Target, a Streptomyces response regulator transcription factor: MINVVIAHDQALLQAGLRNVLGDEVNIRVVGTCQRSDVAETVERHRPKVVVLGDHASRARTLSSIDVLHSIRTPPKVVLLASRLDDSLTADALMKGASGVLEQDSTPELLVSAIRVAATGGQVLANPASRTVVSLLNQGGIEPAIRERAGTLTPREIEVCALLAEGLSNTEIALRLHLSVATVKDHTRAIYMKLGTPNRVRAAILMYQLGMFAPANATLAS

Starting design, a 65-residue minibinder: SSKAEEIVVEKLFRAIKNEIEEGESSKEKVKEHIRLAIRMARKVGDTPMLREIISELKSLLAALN

The predicted pose of the binder on its target:
Amino acid sequence: MINVVIAHDQALLQAGLRNVLGDEVNIRVVGTCQRSDVAETVERHRPKVVVLGDHASRARTLSSIDVLHSIRTPPKVVLLASRLDDSLTADALMKGASGVLEQDSTPELLVSAIRVAATGGQVLANPASRTVVSLLNQGGIEPAIRERAGTLTPREIEVCALLAEGLSNTEIALRLHLSVATVKDHTRAIYMKLGTPNRVRAAILMYQLGMFAPANATLAS
Amino acid sequence: SSKAEEIVVEKLFRAIKNEIEEGESSKEKVKEHIRLAIRMARKVGDTPMLREIISELKSLLAALN
Repeated sequence: MINVVIAHDQALLQAGLRNVLGDEVNIRVVGTCQRSDVAETVERHRPKVVVLGDHASRARTLSSIDVLHSIRTPPKVVLLASRLDDSLTADALMKGASGVLEQDSTPELLVSAIRVAATGGQVLANPASRTVVSLLNQGGIEPAIRERAGTLTPREIEVCALLAEGLSNTEIALRLHLSVATVKDHTRAIYMKLGTPNRVRAAILMYQLGMFAPANATLAS
Repeated sequence: SSKAEEIVVEKLFRAIKNEIEEGESSKEKVKEHIRLAIRMARKVGDTPMLREIISELKSLLAALN
């Protein structure tokens, strides 16, 4: 069970996010608040993940991430940016955000970002992702592949995201407290479900879905 | 070009090295992935990190021939 707090100043968006996340078996929204109340709400509910809306003021957005990171048991932070750019993305990740997504991202990407963040991974969707997706995806992601990605279990999503981060089977095993043999079992299941024969193709799918992270940030978790 | 794009190229490079170490793919499939990563790195930009990655990818490609 992943407990989530939504911190956003727009009530309609809060309600929409609550609906999207409410359909997920392993995710529970335990609180919603305005961004100014996020620290108090986090201390009250002790969520695993905070979905944080951005502010017109870049400095206030980054300050909220700093405040959340300073809490004794800090939640993972997924930032929803109304306008995504590389500078905000880089600064948010340097301050410890576990994900940066556009506010208009698909529900599936948000759900996946929450699950990846809960495991200590990171998710990024930004203009750089569009360049990479354009180069990798000459005809778009086939609907069948997207549907099959939806069949991954929460643990398979965790393993797949770490594959995409460039971790070896040994490094994944250490991160998730699993045996290497168990990680290999998960990778075989992932490859079968995605219809991909290897980790590079699985990683490419994760990049196309915007599920990847800066190399340096993954070592800190 | 941005830092996030460089990081994606680095992640792909690491995934290719792990693909080789785990023996997951044919020689021809690995070559395909290496060529893709070089193309991506060149499209992203011209930085010291990307030049080093391209150099390493070219060495891997040559070793597979």

The site is mostly helical, with nonpolar target residues such as Val132, Leu136, Val200 and Tyr207 beside a polar patch that includes Asn169, Asn198, Arg199 and Arg201. The binder meets it with two helices and the loop between them. All structures and outcomes here are computed, not measured. Each variant is compared with the reference, the best design up to that point.

V8I, in the binder's first helix, leaves predicted affinity about the same. Val8 packs against the target's Val132, Tyr207 and Phe212, while Ile8 touches Ala128 and Val132. The extra carbon seems only to trade one nonpolar contact for another, and the starting design remains the reference.

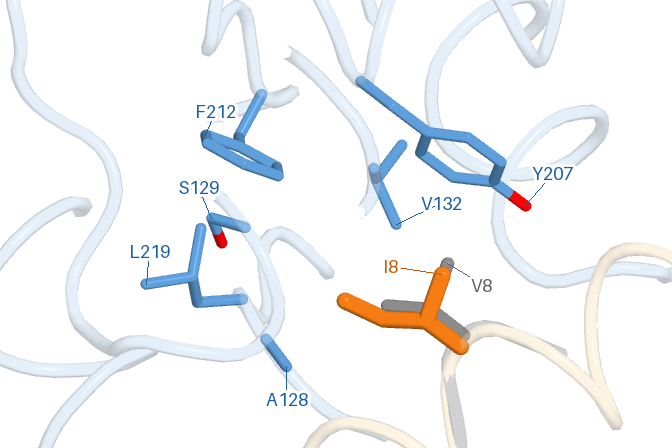
V8I near the target's Val132, Tyr207 and Phe212, with the old side chain gray, the new one orange and target residues blue. In every panel, a dashed line is a polar contact in that particular model; a bond that most other predictions lack is treated as absent in the text.

With I7Y, K11Y, E19Y and M40E, the design is far less likely to bind, by the model. No reliable pose emerges. Three bulky rings enter the first helix, and a charge replaces the second helix's Met40, which rests on the target's Val132, Leu135 and Leu136. Crowding or a buried carboxylate could be responsible.

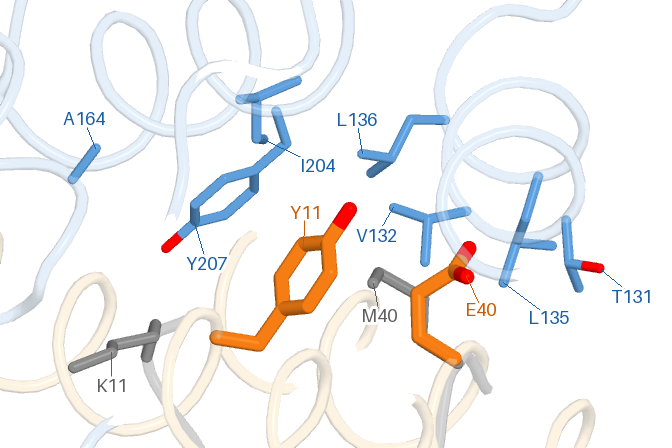
K11Y and M40E, overlaid on the reference pose near the target's Val132, Leu135, Leu136 and Tyr207.

H33D, in the second helix, raises predicted affinity. His33 packs on the target's Val200 and Arg201 and hydrogen-bonds to the latter. Asp33 keeps the Val200 contact, forms a salt bridge with Arg201 and hydrogen-bonds to Asn198, while the binder's Glu22 gains a salt bridge to Arg199. Better charge pairing with these arginines plausibly explains the gain. This variant becomes the reference.

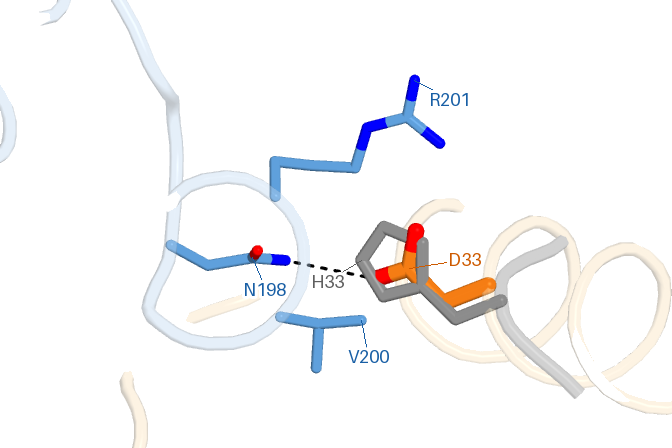
H33D beside the target's Asn198, Val200 and Arg201.

Predicted affinity is higher with V8I, K29M and M40I. Ile8 keeps the target's Tyr207 but leaves Val132. In the second helix, Met29 touches Pro197 as the lysine did, and Ile40 retains only Leu136 of the methionine's three partners. The binder's Ala15 now reaches Val200, but the contacts do not clearly explain the gain. All three changes carry forward.

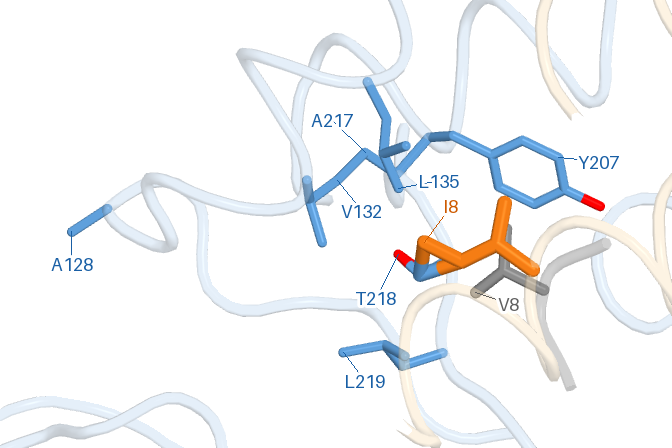
V8I with the target's Val132, Leu135 and Tyr207.

E22R, at the end of the first helix, makes predicted affinity much lower. Glu22 hydrogen-bonds to the target's Asn169 and pairs with Arg199. Arg22 loses both interactions and brings a positive charge close to Arg199, so repulsion is a likely cause. The binder's Asn18 also loses its hydrogen bond to the Leu167 backbone.

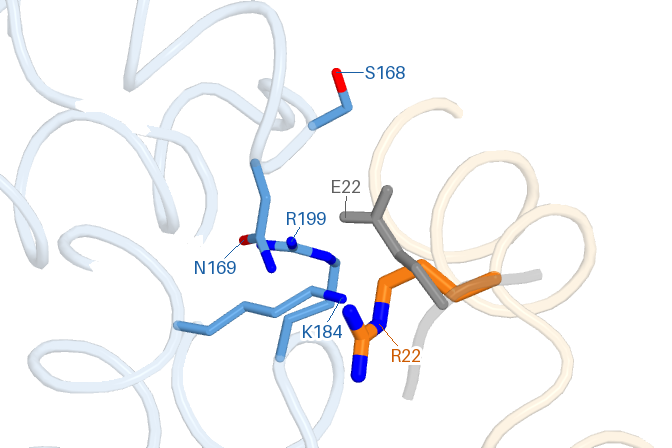
E22R among the target's Ser168, Asn169, Lys184 and Arg199.

A15I, E19Y, E22P and E24D together make binding far less likely, by the model. Without a dependable pose, only the old contacts offer clues. The binder's Ala15 and Glu19 lie against the target's Val200, where larger groups may not fit together. Proline cannot reproduce Glu22's side-chain bonds and may distort the helix, while Asp24 shortens a loop residue that pairs with the target's Arg188.

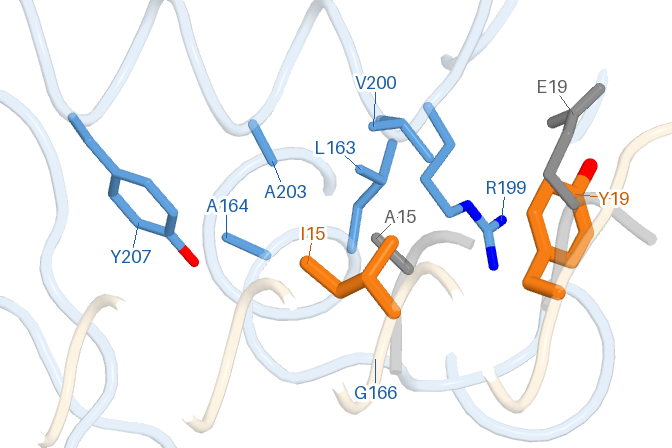
A15I and E19Y near the target's Ala164, Arg199, Val200 and Ala203.

The variant with K11R, R14A, E19S and E24Q has much lower predicted affinity. In the first helix, Arg11 touches the target's Glu165 without the lysine's salt bridge, Ala14 still meets Gly166, and Ser19 keeps Arg199 but loses Asn198 and Val200. Neutral Gln24 gives up the salt bridge to Arg188. Lost charge pairs and thinner packing may both contribute.

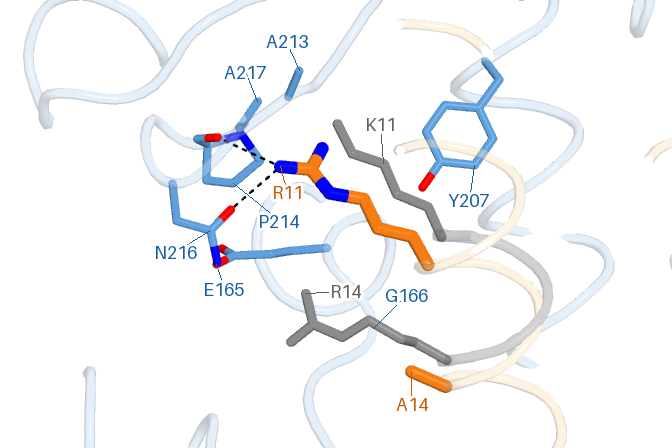
K11R and R14A beside the target's Glu165, Gly166 and Tyr207.

Predicted affinity falls with K3E, E5S, I8A and D33E. Position 3 has no stable contact either way, position 5 only grazes the target, and Glu33 preserves the aspartate's bonds to the target's Asn198 and Arg201. Ala8, however, barely reaches Tyr207, where Ile8 packs. That lost nonpolar bulk is a plausible cause, though it is not tested alone.

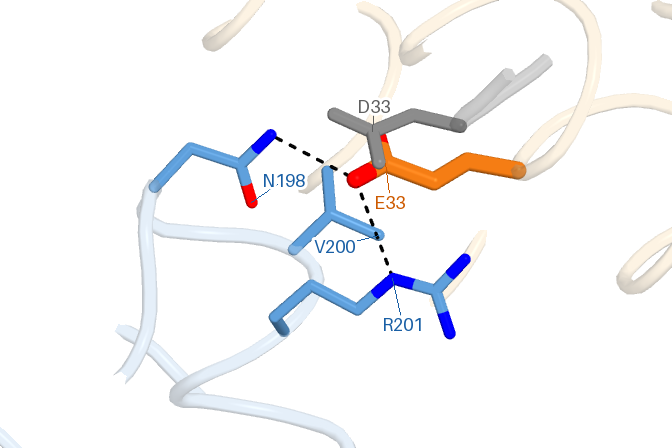
D33E with the target's Asn198, Val200 and Arg201.

By the model, a variant carrying L12Y, A15F, D33E and V44Q is much less likely to bind. It has no trustworthy pose. The binder's Leu12 lies against the target's Ile204 and Tyr207, and Ala15 against Val200, so two aromatic rings may overfill this face of the first helix. Glu33 keeps the charge facing Arg201, and Val44 has no lasting contact to lose.

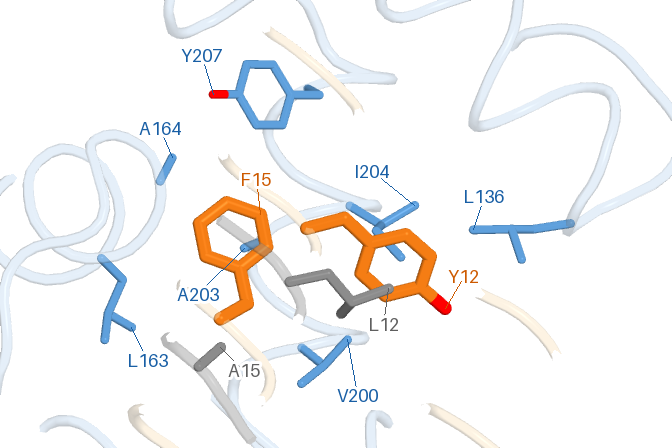
A15F and L12Y near the target's Val200, Ala203, Ile204 and Tyr207.

Combining I8V, A15S, M29E and D33H sharply lowers predicted affinity. Val8 touches the target's Val132, Tyr207 and Phe212, Ser15 swaps Val200 packing for a hydrogen bond to the Leu163 backbone, and Glu29 only brushes Pro197 and Asn198. His33 lacks the bonds to Asn198 and Arg201, and the binder's Glu22 loses its salt bridge. Polar groups at nonpolar contacts may add to the cost of those lost bonds.

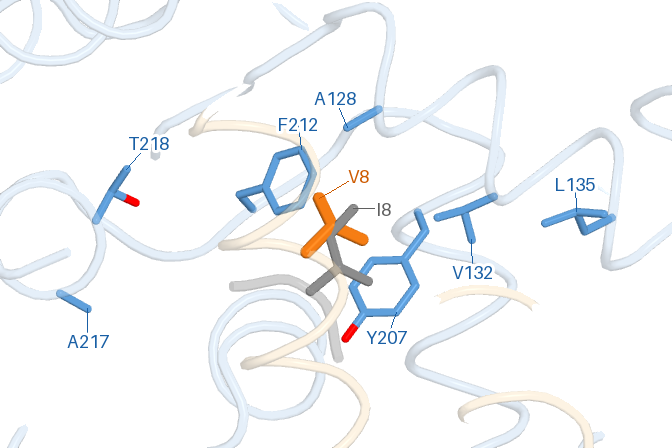
I8V near the target's Val132, Tyr207 and Phe212.

E5Y, I7V and E19R, all in the first helix, leave the design far less likely to bind, by the model. The pose is uncertain. Tyr5 adds bulk near the target's Thr131, Val7 shortens the side chain touching Met94, and Arg19 puts a positive charge where the glutamate packs on Arg199. Repulsion there is one possible explanation.

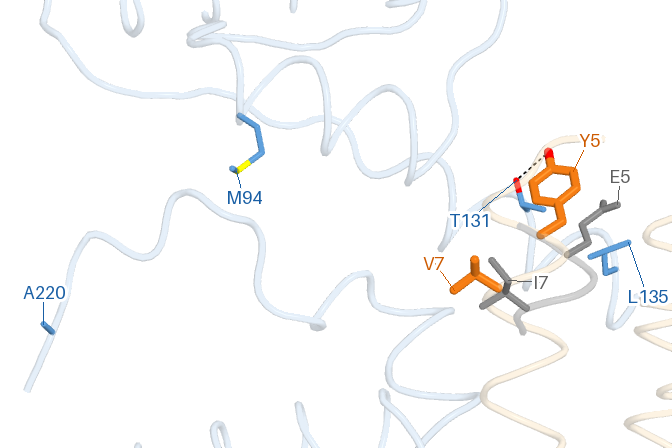
E5Y and I7V with the target's Met94, Thr131 and Leu135.

E5D, I7M, A15V and D33H give higher predicted affinity. Whereas Glu5 only skims the target's Thr131, Asp5 hydrogen-bonds to its side chain and to the backbone of Thr131 and Val132. Met7 adds Leu93 to the Met94 contact. Val15 fills a pocket of Ala164, Arg199, Val200 and Ala203, where alanine touches only Val200. His33 keeps Val200 but gives up Asn198 and Arg201, suggesting that gains along the first helix outweigh that loss. All four changes enter the reference.

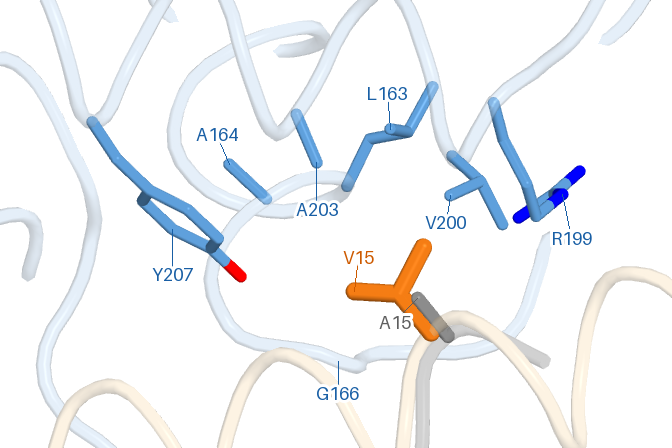
A15V among the target's Ala164, Arg199, Val200 and Ala203.

I8V alone lowers predicted affinity. Val8 keeps the target's Val132 and Tyr207 but exchanges Phe212 for Ser129, and the binder's Ala4, Ser25 and Ile40 each lose a contact. The two residues are about equivalent in the starting design, so isoleucine's extra reach appears to matter only in some surroundings.

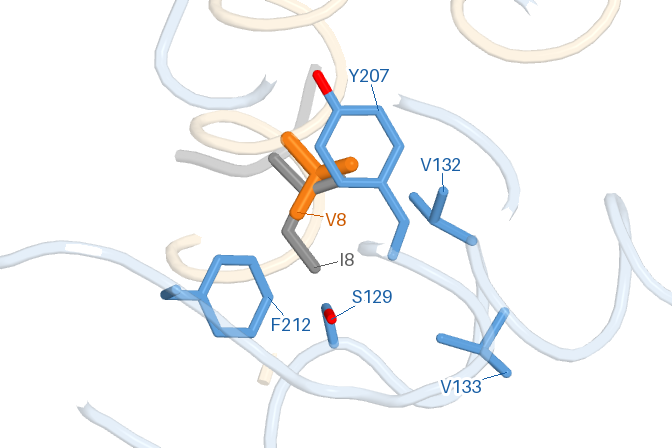
I8V beside the target's Ser129, Val132, Tyr207 and Phe212.

With I8W, the design is less likely to bind, by the model. Trp8 reaches the target's Leu136 and Ile204 but loses Phe212, and the binder's Asp5 trades its hydrogen bonds with Thr131 for one with Ser129. The large ring may displace the start of the helix.

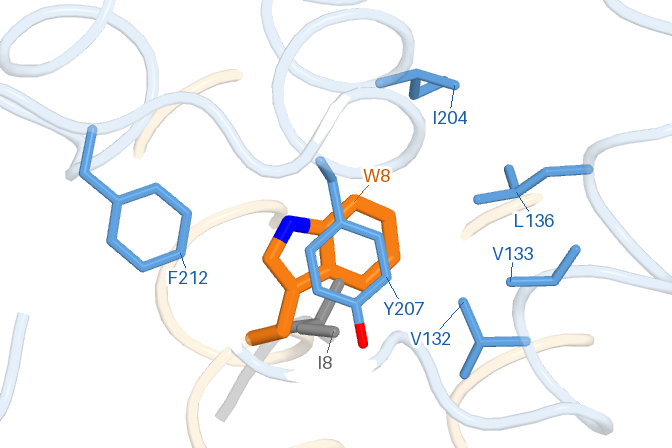
I8W among the target's Val132, Leu136, Ile204, Tyr207 and Phe212.

Predicted affinity drops steeply with L12V, N18Y and L36V. The model finds no convincing pose. The binder's Asn18 hydrogen-bonds to the target's backbone at Gly166 and Leu167, an arrangement tyrosine is unlikely to copy. The valines also shorten Leu12, which lies on Tyr207, and Leu36, which grazes Leu136 and Ile204 from the second helix.

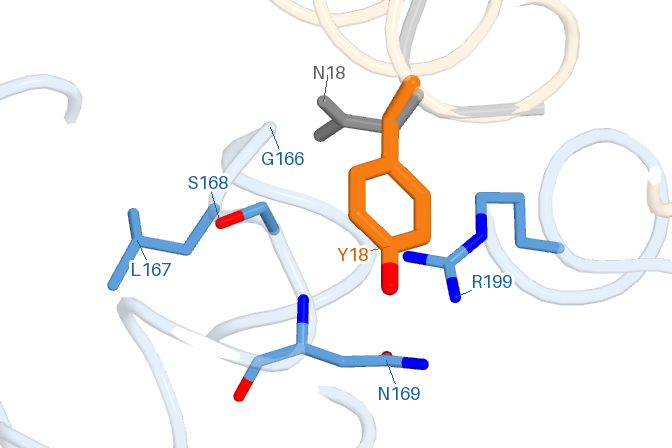
N18Y, overlaid on the reference pose near the target's Gly166, Leu167, Ser168 and Arg199.

V15E, I16K, E19F and E24D make the design much less likely to bind, by the model. No pose is well defined. Glu15 would put a charge in the largely nonpolar pocket that valine fills, while Lys16 and Phe19 add charge and bulk near the target's Val200. Asp24 may be too short to keep the glutamate's bonds to Tyr191 and Arg199.

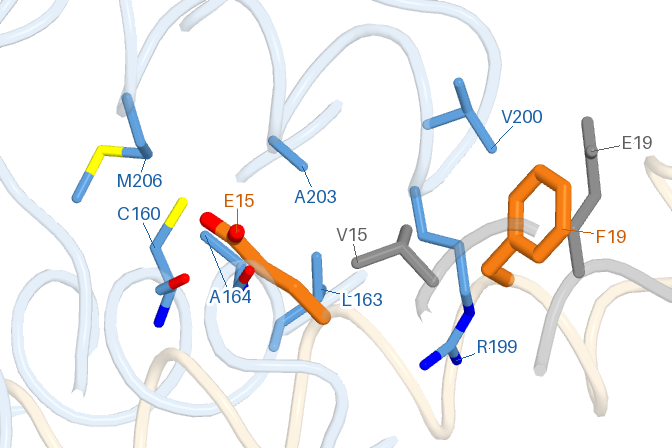
V15E and E19F, overlaid on the reference pose near the target's Ala164, Arg199, Val200 and Ala203.

After E19L, predicted affinity is essentially unchanged. Leu19 packs on the target's Arg199 and Val200 as glutamate does, and adds Asn198. The binder's Glu22 and Glu24 lose hydrogen bonds to Asn169 and Tyr191, perhaps offsetting the extra packing. Position 19 evidently does not need a negative charge, but the reference keeps Glu19.

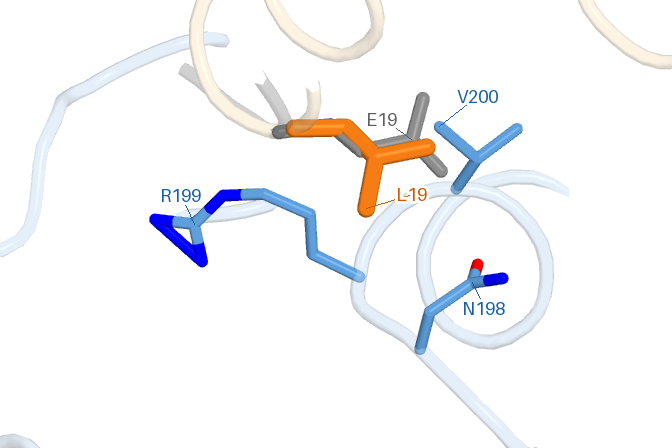
E19L with the target's Asn198, Arg199 and Val200.

The best design overall carries E5D, I7M, V8I, A15V, K29M and M40I, with His33 restored. Its interface is confidently modelled, and its predicted affinity is much higher than that of the starting design.

Final design: SSKADEMIVEKLFRVIKNEIEEGESSKEMVKEHIRLAIRIARKVGDTPMLREIISELKSLLAALN

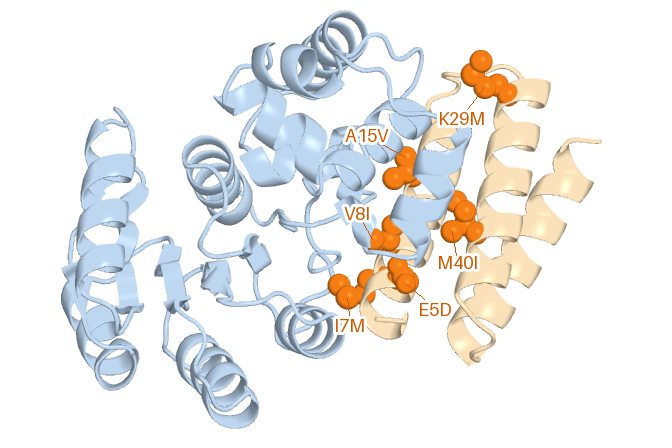
The final complex, with the target pale blue, the binder pale orange and side chains that differ from the start as orange spheres.

The predictions favor a first helix with moderately sized nonpolar side chains: Met7 on the target's Leu93 and Met94, Ile8 and Leu12 on Tyr207, and Val15 in the pocket beside Val200. Ile40 extends this surface to Leu135 and Leu136. Position 8 has the clearest evidence, since both valine and tryptophan do worse than isoleucine in the final design.

Around that packing, the favored design places polar binder residues next to specific target partners: Asp5 at Thr131, Lys11 at Glu165, Asn18 at the Gly166 and Leu167 backbone, Glu22 at Asn169, and Glu24 at Tyr191 and Arg199. Asp33 helps in one background but is dispensable, and position 19 accepts glutamate or leucine. The predictions argue against a positive charge at position 22, near the target's Arg199. Less certainly, because these changes come in groups, they also disfavor aromatic rings at positions 12, 15, 18 and 19 and charges at the nonpolar contacts of positions 15 and 40.